# Designing an antibody Fv against an IraD/Gp25-like domain-containing protein

Target (residues unprefixed): MNSGMNRTTGKSLTGIDHLRQSILDILSTRIGSRVMRRDYGSRVAELIDAPVNNAFAVALYAAVAEALDKWEPRFKLKKIDFKMVEAGKVSLSFEGIYLPSGKPITMEGLLIK

Starting Fv (heavy chain H:, light chain L:, each numbered sequentially): VH: EVQLLQSGAELVRPGALVKLSCKASGFTFTDYAMHWVKQRPEQGLEWFGWIFPEDGDTIYDPKFQGKASITADTSSNTAYLQLSSLTSEDTAVYYCAGNSRSTWGMDYWGQGTSVTVSS VL: DVLMTQTPLSLPVSLGDQASISCRSSQSLLLLGVIEKLEWYLQKPGQSPKLLIYKASNRASGVPDRFSGSGSGTDFTLKISRVEAEDLGVYYCFQDLDLPPTFGGGTKLEIK

This is the structural model for those sequences.
Amino acid sequence: MNSGMNRTTGKSLTGIDHLRQSILDILSTRIGSRVMRRDYGSRVAELIDAPVNNAFAVALYAAVAEALDKWEPRFKLKKIDFKMVEAGKVSLSFEGIYLPSGKPITMEGLLIK
Amino acid sequence: EVQLLQSGAELVRPGALVKLSCKASGFTFTDYAMHWVKQRPEQGLEWFGWIFPEDGDTIYDPKFQGKASITADTSSNTAYLQLSSLTSEDTAVYYCAGNSRSTWGMDYWGQGTSVTVSS
Amino acid sequence: DVLMTQTPLSLPVSLGDQASISCRSSQSLLLLGVIEKLEWYLQKPGQSPKLLIYKASNRASGVPDRFSGSGSGTDFTLKISRVEAEDLGVYYCFQDLDLPPTFGGGTKLEIK
């Protein structure tokens, strides 16, 4: 029912497109950078700015999982893959469940810097 | 201060329909999911549904599909639970619960609404 | 559904005792190898449930440090180092890894 309720404003977002935008916003936002929501965001950007080490993947997965678990309740994250594009820039791919539909989905190529 | 204030006790007949409310204050209602939990007399807790108020998306435990209908009114910061075709098995306390900030888990709970189904 | 089995069902203690409550899940609750999706709640007599522990081992705000959570995968434990009268009630574990989220059957902590 309620997905797409903004059609009368000329703004049409599918649930998956809205979800992708939300996830990208959460992961790209440094914690403390939003005036009205100081705890909003993730530690991903600060992790990719630091030297990459052997524990990097575990730290990255934890940062993503904690941020999405906290800020995007419509998505149940199941799997993460990543690729360092260059220093300070990572490409993330996700597998998970879009909870309102119960359907598995994938998201690829989410660029975080 | 975060509060979830639930509507008052209901005494209803079998087969009837009841609509319970859960009014939120002290946080941005549209940012967080609202959960509904059932507790039968002298029994444990049972999660049965969830709503994301921003877009009205819902999830139900399959056992409650068709029994429970969860909605939200963002203009009044209120979630609603409608229970239909009531039987004695629906006699319970119904809680709403939510995450009122960026904390994990169901960290705020309403006081519960008692529903008694009596012939 | 993920079955959550709590033991014991009733745990009589004296004030000041250490208490230990077990929760077992029918499948692993470990997300991505890093996060245990296991929570503990306390429901005191006549009250709504209250969150005690999230992610298996993190205390929620305002929870005394005598409460500790541990475990991983399918086996989890809540410990109370020195039971006080305000700790009495029913303890529930809860998983939010798989749909539907499920509670354990509860463990009643009571004075013997």

All structures and binding effects here come from computation rather than measurement.

## The contacts around Arg74 and Asp69

Round 1. H:D55Q with L:L31R and L:L97D: good idea or bad idea for binding?

Result: Good idea; predicted affinity rises, and this becomes the reference. L:Leu31 hardly reached the target, whereas arginine forms a salt bridge with Asp69 and packs against Lys76, despite their like charges. L:Asp97 gains a backbone hydrogen bond to Lys76. H:Gln55 gives up the bridge to Arg74 and rests on His18. As the pose shifts, H:Asp57 takes over Arg74 and L:Asp98 pairs with Lys76. Better charge pairing plausibly helps, though no mutation is isolated.

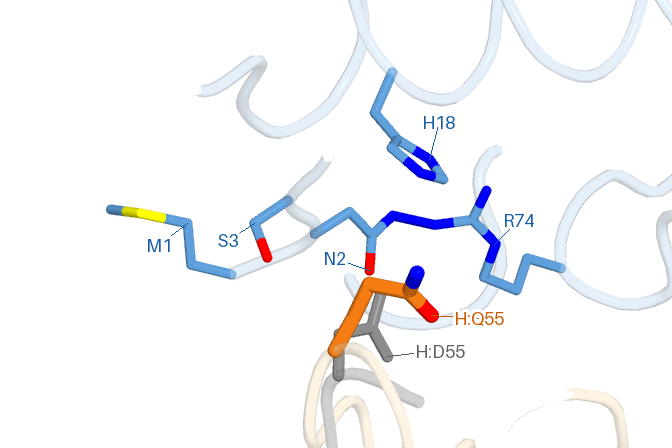
H:D55Q near His18 and Arg74, with the old side chain gray, the new one orange and target residues blue. These views use one predicted model apiece and draw its polar contacts as dashes; some don't hold up in repeat predictions, and the text doesn't count them.

Round 2. Is H:F52L with H:I59Y affinity-enhancing, affinity-reducing or affinity-neutral?

Result: Affinity-reducing, by prediction. Leucine still packs on Pro73 and Arg74, as H:Phe52 did. However, H:Ile59 covered Leu99 and Pro100, while tyrosine only grazes Leu99, and H:Asp57 loses its hydrogen bond to Tyr98. A compact aliphatic side chain may suit this patch better.

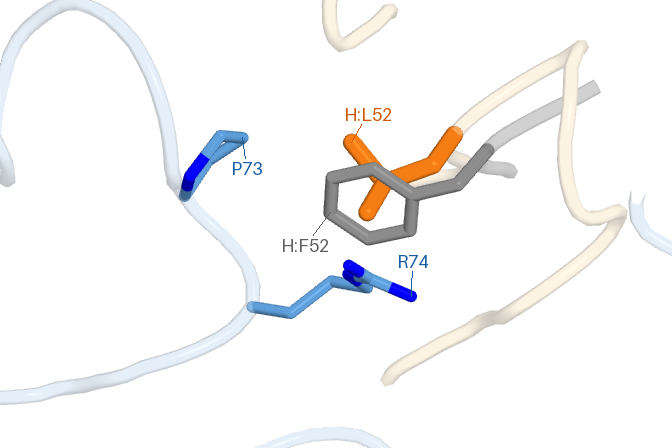
H:F52L beside Pro73 and Arg74.

Round 3. Would you expect H:F52W with L:I35V to destabilise the complex?

Result: Yes, it is likely destabilised. Tryptophan retains the Pro73 and Arg74 contacts. L:Ile35 lay across helix residues Ala65, Glu66 and Asp69, but valine, one carbon shorter, just brushes Ala65. H:Trp104 also loses its hydrogen bond to Asp69, so a looser hold on the helix is a possible cause.

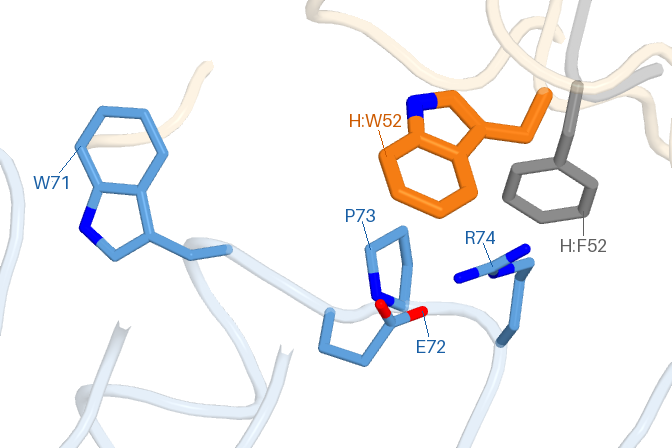
H:F52W with target residues Trp71 to Arg74.

Round 4. Is the variant carrying H:F52L, H:Q55I and L:K37Y predicted to be the better binder?

Result: No, it is predicted far worse, with no reliable pose to inspect. Tyrosine cannot reproduce the salt bridge from L:Lys37 to Asp69, and the side chains facing Pro73, Arg74 and His18 change too. Any of these could contribute.

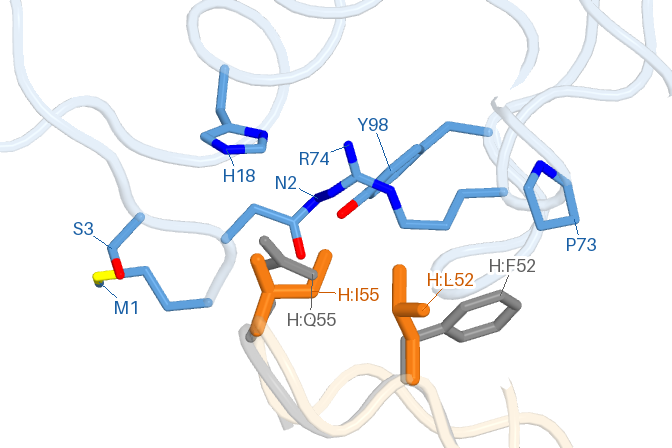
H:Q55I and H:F52L laid onto the reference pose, near His18, Pro73 and Arg74.

Round 5. How would binding shift if the binder took on H:W50D, L:L32I and L:I35M?

Result: It is expected to weaken greatly, and the binder cannot be placed confidently. In the reference, H:Trp50 packs on Pro73, L:Leu32 on Leu77 and Lys78, and L:Ile35 on the helix. Trading a broad ring for a small charge beside proline looks the harshest change, but that is an inference.

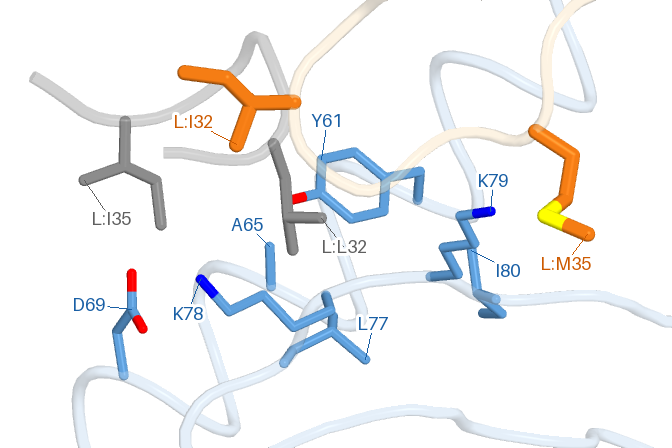
L:L32I and L:I35M near Ala65, Asp69, Leu77 and Lys78.

## The helices and the neighbouring strand

Round 6. How does the variant with H:Q55D and L:V34G bind compared with the reference?

Result: More weakly, as modelled. The restored H:Asp55 bridges Arg74 and hydrogen-bonds to His18, but glycine loses the packing of L:Val34 on Ala62 and Glu66. The pose shifts, and H:Asp57 lets go of Tyr98 and Pro100. An added salt bridge need not offset such losses.

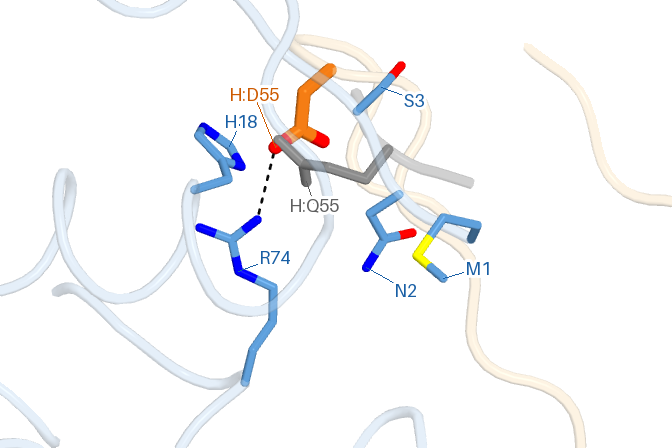
H:Q55D beside His18 and Arg74.

Round 7. Are H:S102G and L:L32N a good or a bad idea for binding?

Result: A good idea; computed affinity rises, making this the reference. L:Leu32 only packed against Leu77 and Lys78. Asparagine packs on Ala65 and Leu77 and hydrogen-bonds to the Leu77 backbone, a natural match for an amide beside a strand. H:Gly102 makes little contact, like the serine before it, but neighbouring H:Arg101 gains a hydrogen bond to the Trp71 backbone. Glycine may let the loop settle; either mutation could be responsible.

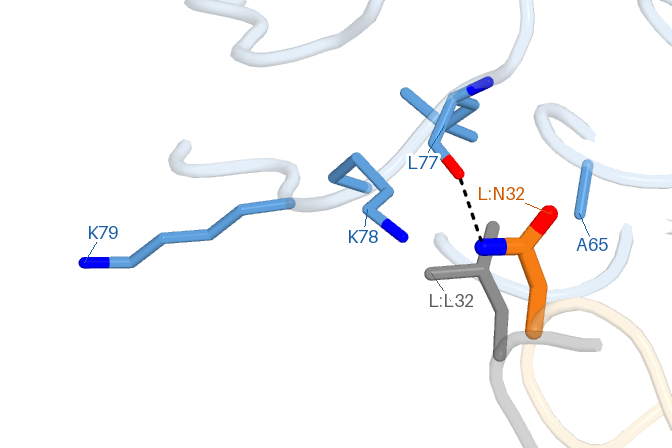
L:L32N with Ala65, Leu77, Lys78 and Lys79.

Round 8. How would you categorise H:A33S with L:D98E: affinity-enhancing, reducing or neutral?

Result: Predicted to be affinity-enhancing, so both mutations join the reference. Neither alanine nor serine at H:33 touches the target steadily, and the longer L:Glu98 keeps the aspartate's salt bridge to Lys76. Elsewhere, H:Arg101 no longer sits close to the like-charged Arg37, while H:Gln55 loses a hydrogen bond to His18. The contacts do not clearly explain the gain.

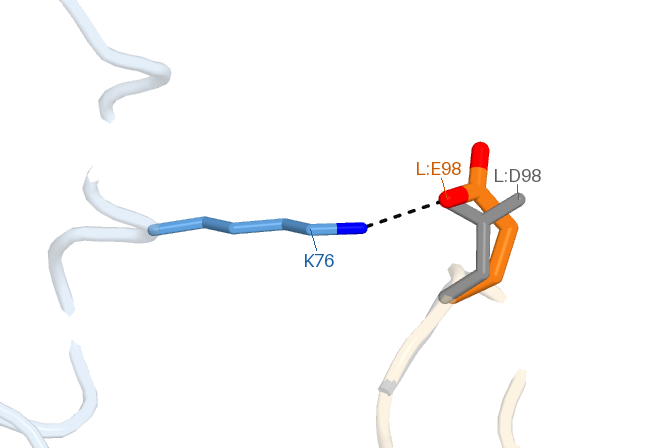
L:D98E beside Lys76.

## The loops around Arg37, Pro73 and Pro100

Round 9. Should H:R101V with L:V34F destabilise the complex?

Result: Yes, the modelled complex is less stable. Phenylalanine extends the L:34 contact from Ala62 to Val58 and Tyr61. H:Val101 still packs on Trp71, but lacks the arginine's hydrogen bonds to Arg37 and the Trp71 backbone. Those polar links may matter more than the added nonpolar surface.

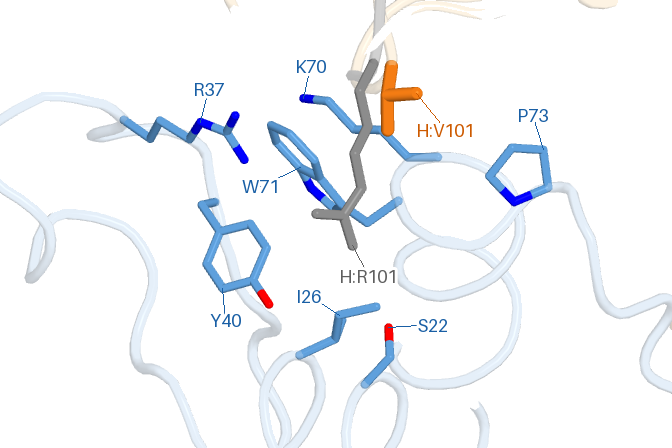
H:R101V among Arg37, Tyr40, Lys70, Trp71 and Pro73.

Round 10. Do H:F52A and L:R31H give a better predicted binder?

Result: No, a much worse one. Alanine loses the phenylalanine's packing on Pro73 and Arg74. Histidine, shorter than arginine and mostly uncharged, touches Leu77 instead of bridging Asp69. Two separate anchors disappear together, which probably accounts for the large drop.

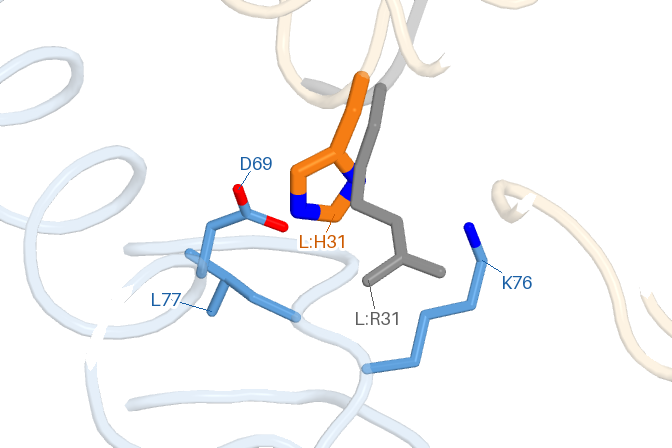
L:R31H near Asp69, Lys76 and Leu77.

Round 11. What would happen to binding with H:D57M, H:G102R and L:I35V?

Result: It would likely weaken sharply; no dependable pose emerges. Methionine cannot replace the bonds from H:Asp57 to Arg74 and Tyr98. Arginine at H:102 would bring bulk and positive charge near Arg37 and Lys70, and valine again shortens L:35. Their shares cannot be separated.

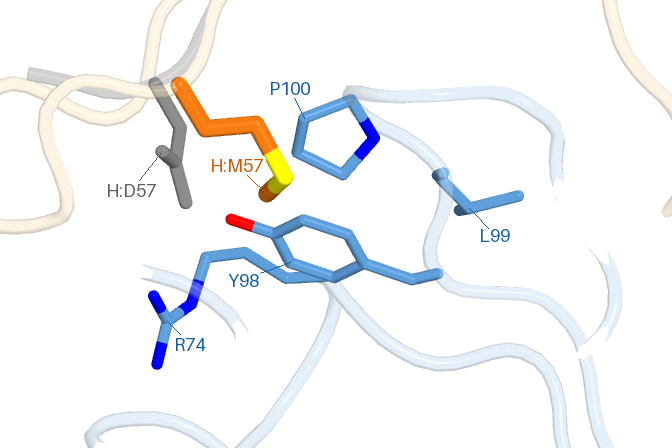
H:D57M laid onto the reference pose, near Arg74, Tyr98, Leu99 and Pro100.

Round 12. How tightly does a variant with H:D57Q, H:I59E and H:R101K bind relative to the reference?

Result: Far more weakly, by prediction, and its pose is uncertain. Glutamine removes the charge that paired with Arg74, while glutamate puts one where isoleucine covered the nonpolar Leu99 and Pro100. Lysine keeps the H:101 charge but offers fewer hydrogen-bonding options. Each is a plausible cost.

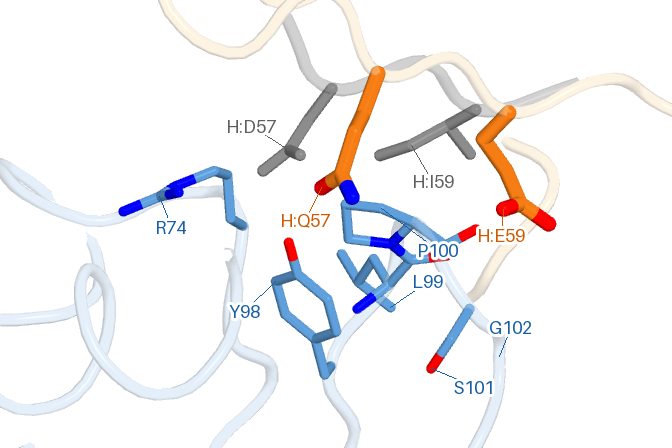
H:D57Q and H:I59E laid onto the reference pose, near Arg74, Tyr98, Leu99 and Pro100.

## The Trp71 and Lys76 sites

Round 13. H:T58S, H:G102Y and L:D97E together: good idea or bad idea?

Result: Bad idea; predicted binding drops steeply. H:58 still only skims Pro100, and L:Glu97 preserves both the backbone hydrogen bond and the salt bridge to Lys76. Where glycine made little contact, H:Tyr102 packs on Arg37 and Trp71 and hydrogen-bonds to Arg37. These contacts do not explain the loss; the loop may need glycine's small size or flexibility.

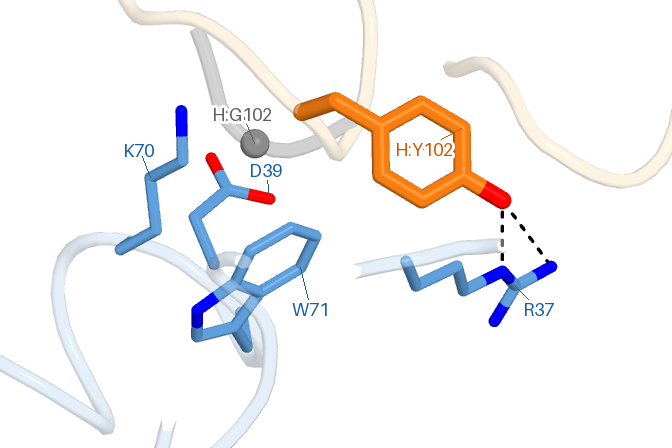
H:G102Y with Arg37, Asp39, Lys70 and Trp71.

Round 14. Does H:G102F with L:D97T enhance affinity, reduce it or leave it unchanged?

Result: It strongly reduces computed affinity. Phenylalanine also packs on Arg37 and Trp71. Threonine loses both links from L:Asp97 to Lys76, and L:Asn32 loses its bond to the Leu77 backbone. Every bulky H:102 variant fares poorly, although each carries other mutations.

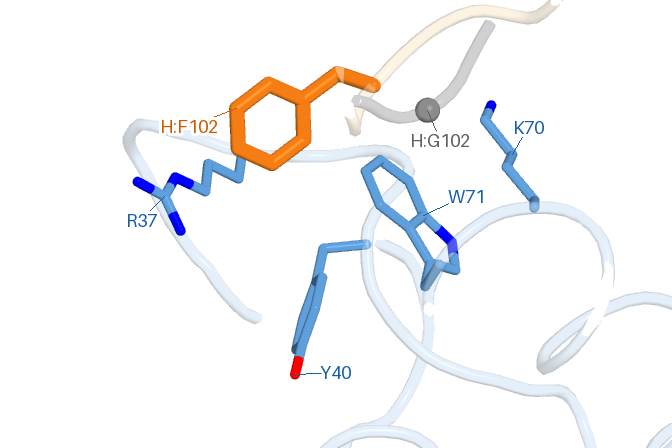
H:G102F with Arg37, Tyr40, Lys70 and Trp71.

## What this target wants

The best design comes from round 8, combining H:A33S, H:D55Q, H:S102G, L:L31R, L:L32N, L:L97D and L:D98E. It has a confidently modelled interface and is predicted to bind far better than the start.

Final Fv: VH: EVQLLQSGAELVRPGALVKLSCKASGFTFTDYSMHWVKQRPEQGLEWFGWIFPEQGDTIYDPKFQGKASITADTSSNTAYLQLSSLTSEDTAVYYCAGNSRGTWGMDYWGQGTSVTVSS VL: DVLMTQTPLSLPVSLGDQASISCRSSQSLLRNGVIEKLEWYLQKPGQSPKLLIYKASNRASGVPDRFSGSGSGTDFTLKISRVEAEDLGVYYCFQDDELPPTFGGGTKLEIK

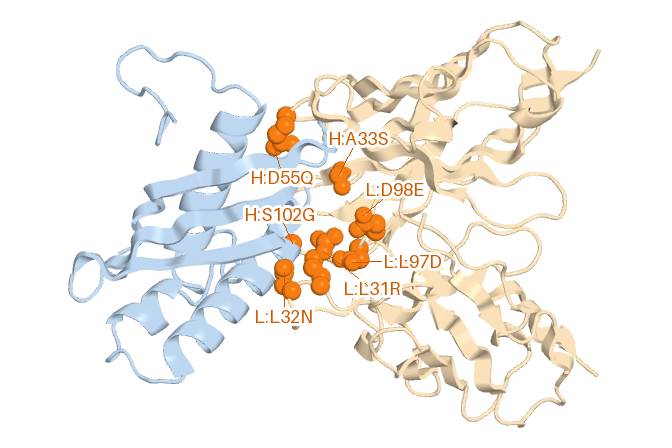
The final complex, with the target pale blue, the binder pale orange and side chains that differ from the start as orange spheres.

The predictions favor matched charges: L:Arg31 and L:Lys37 at Asp69, acids at L:97 and L:98 for Lys76, and H:Asp57 at Arg74 and Tyr98. They favor H:Trp50 and H:Phe52 against Pro73, H:Ile59 over Leu99 and Pro100, and L:Val34 and L:Ile35 along the helix, where H:Trp104 meets Asp69 and Lys70. L:Asn32 and H:Arg101 supply hydrogen bonds to the target's backbone.

They disfavor bulk at H:102, removing paired charges, shrinking packing side chains and placing acids against nonpolar patches. Because mutations always come in groups, each single-position preference remains an inference.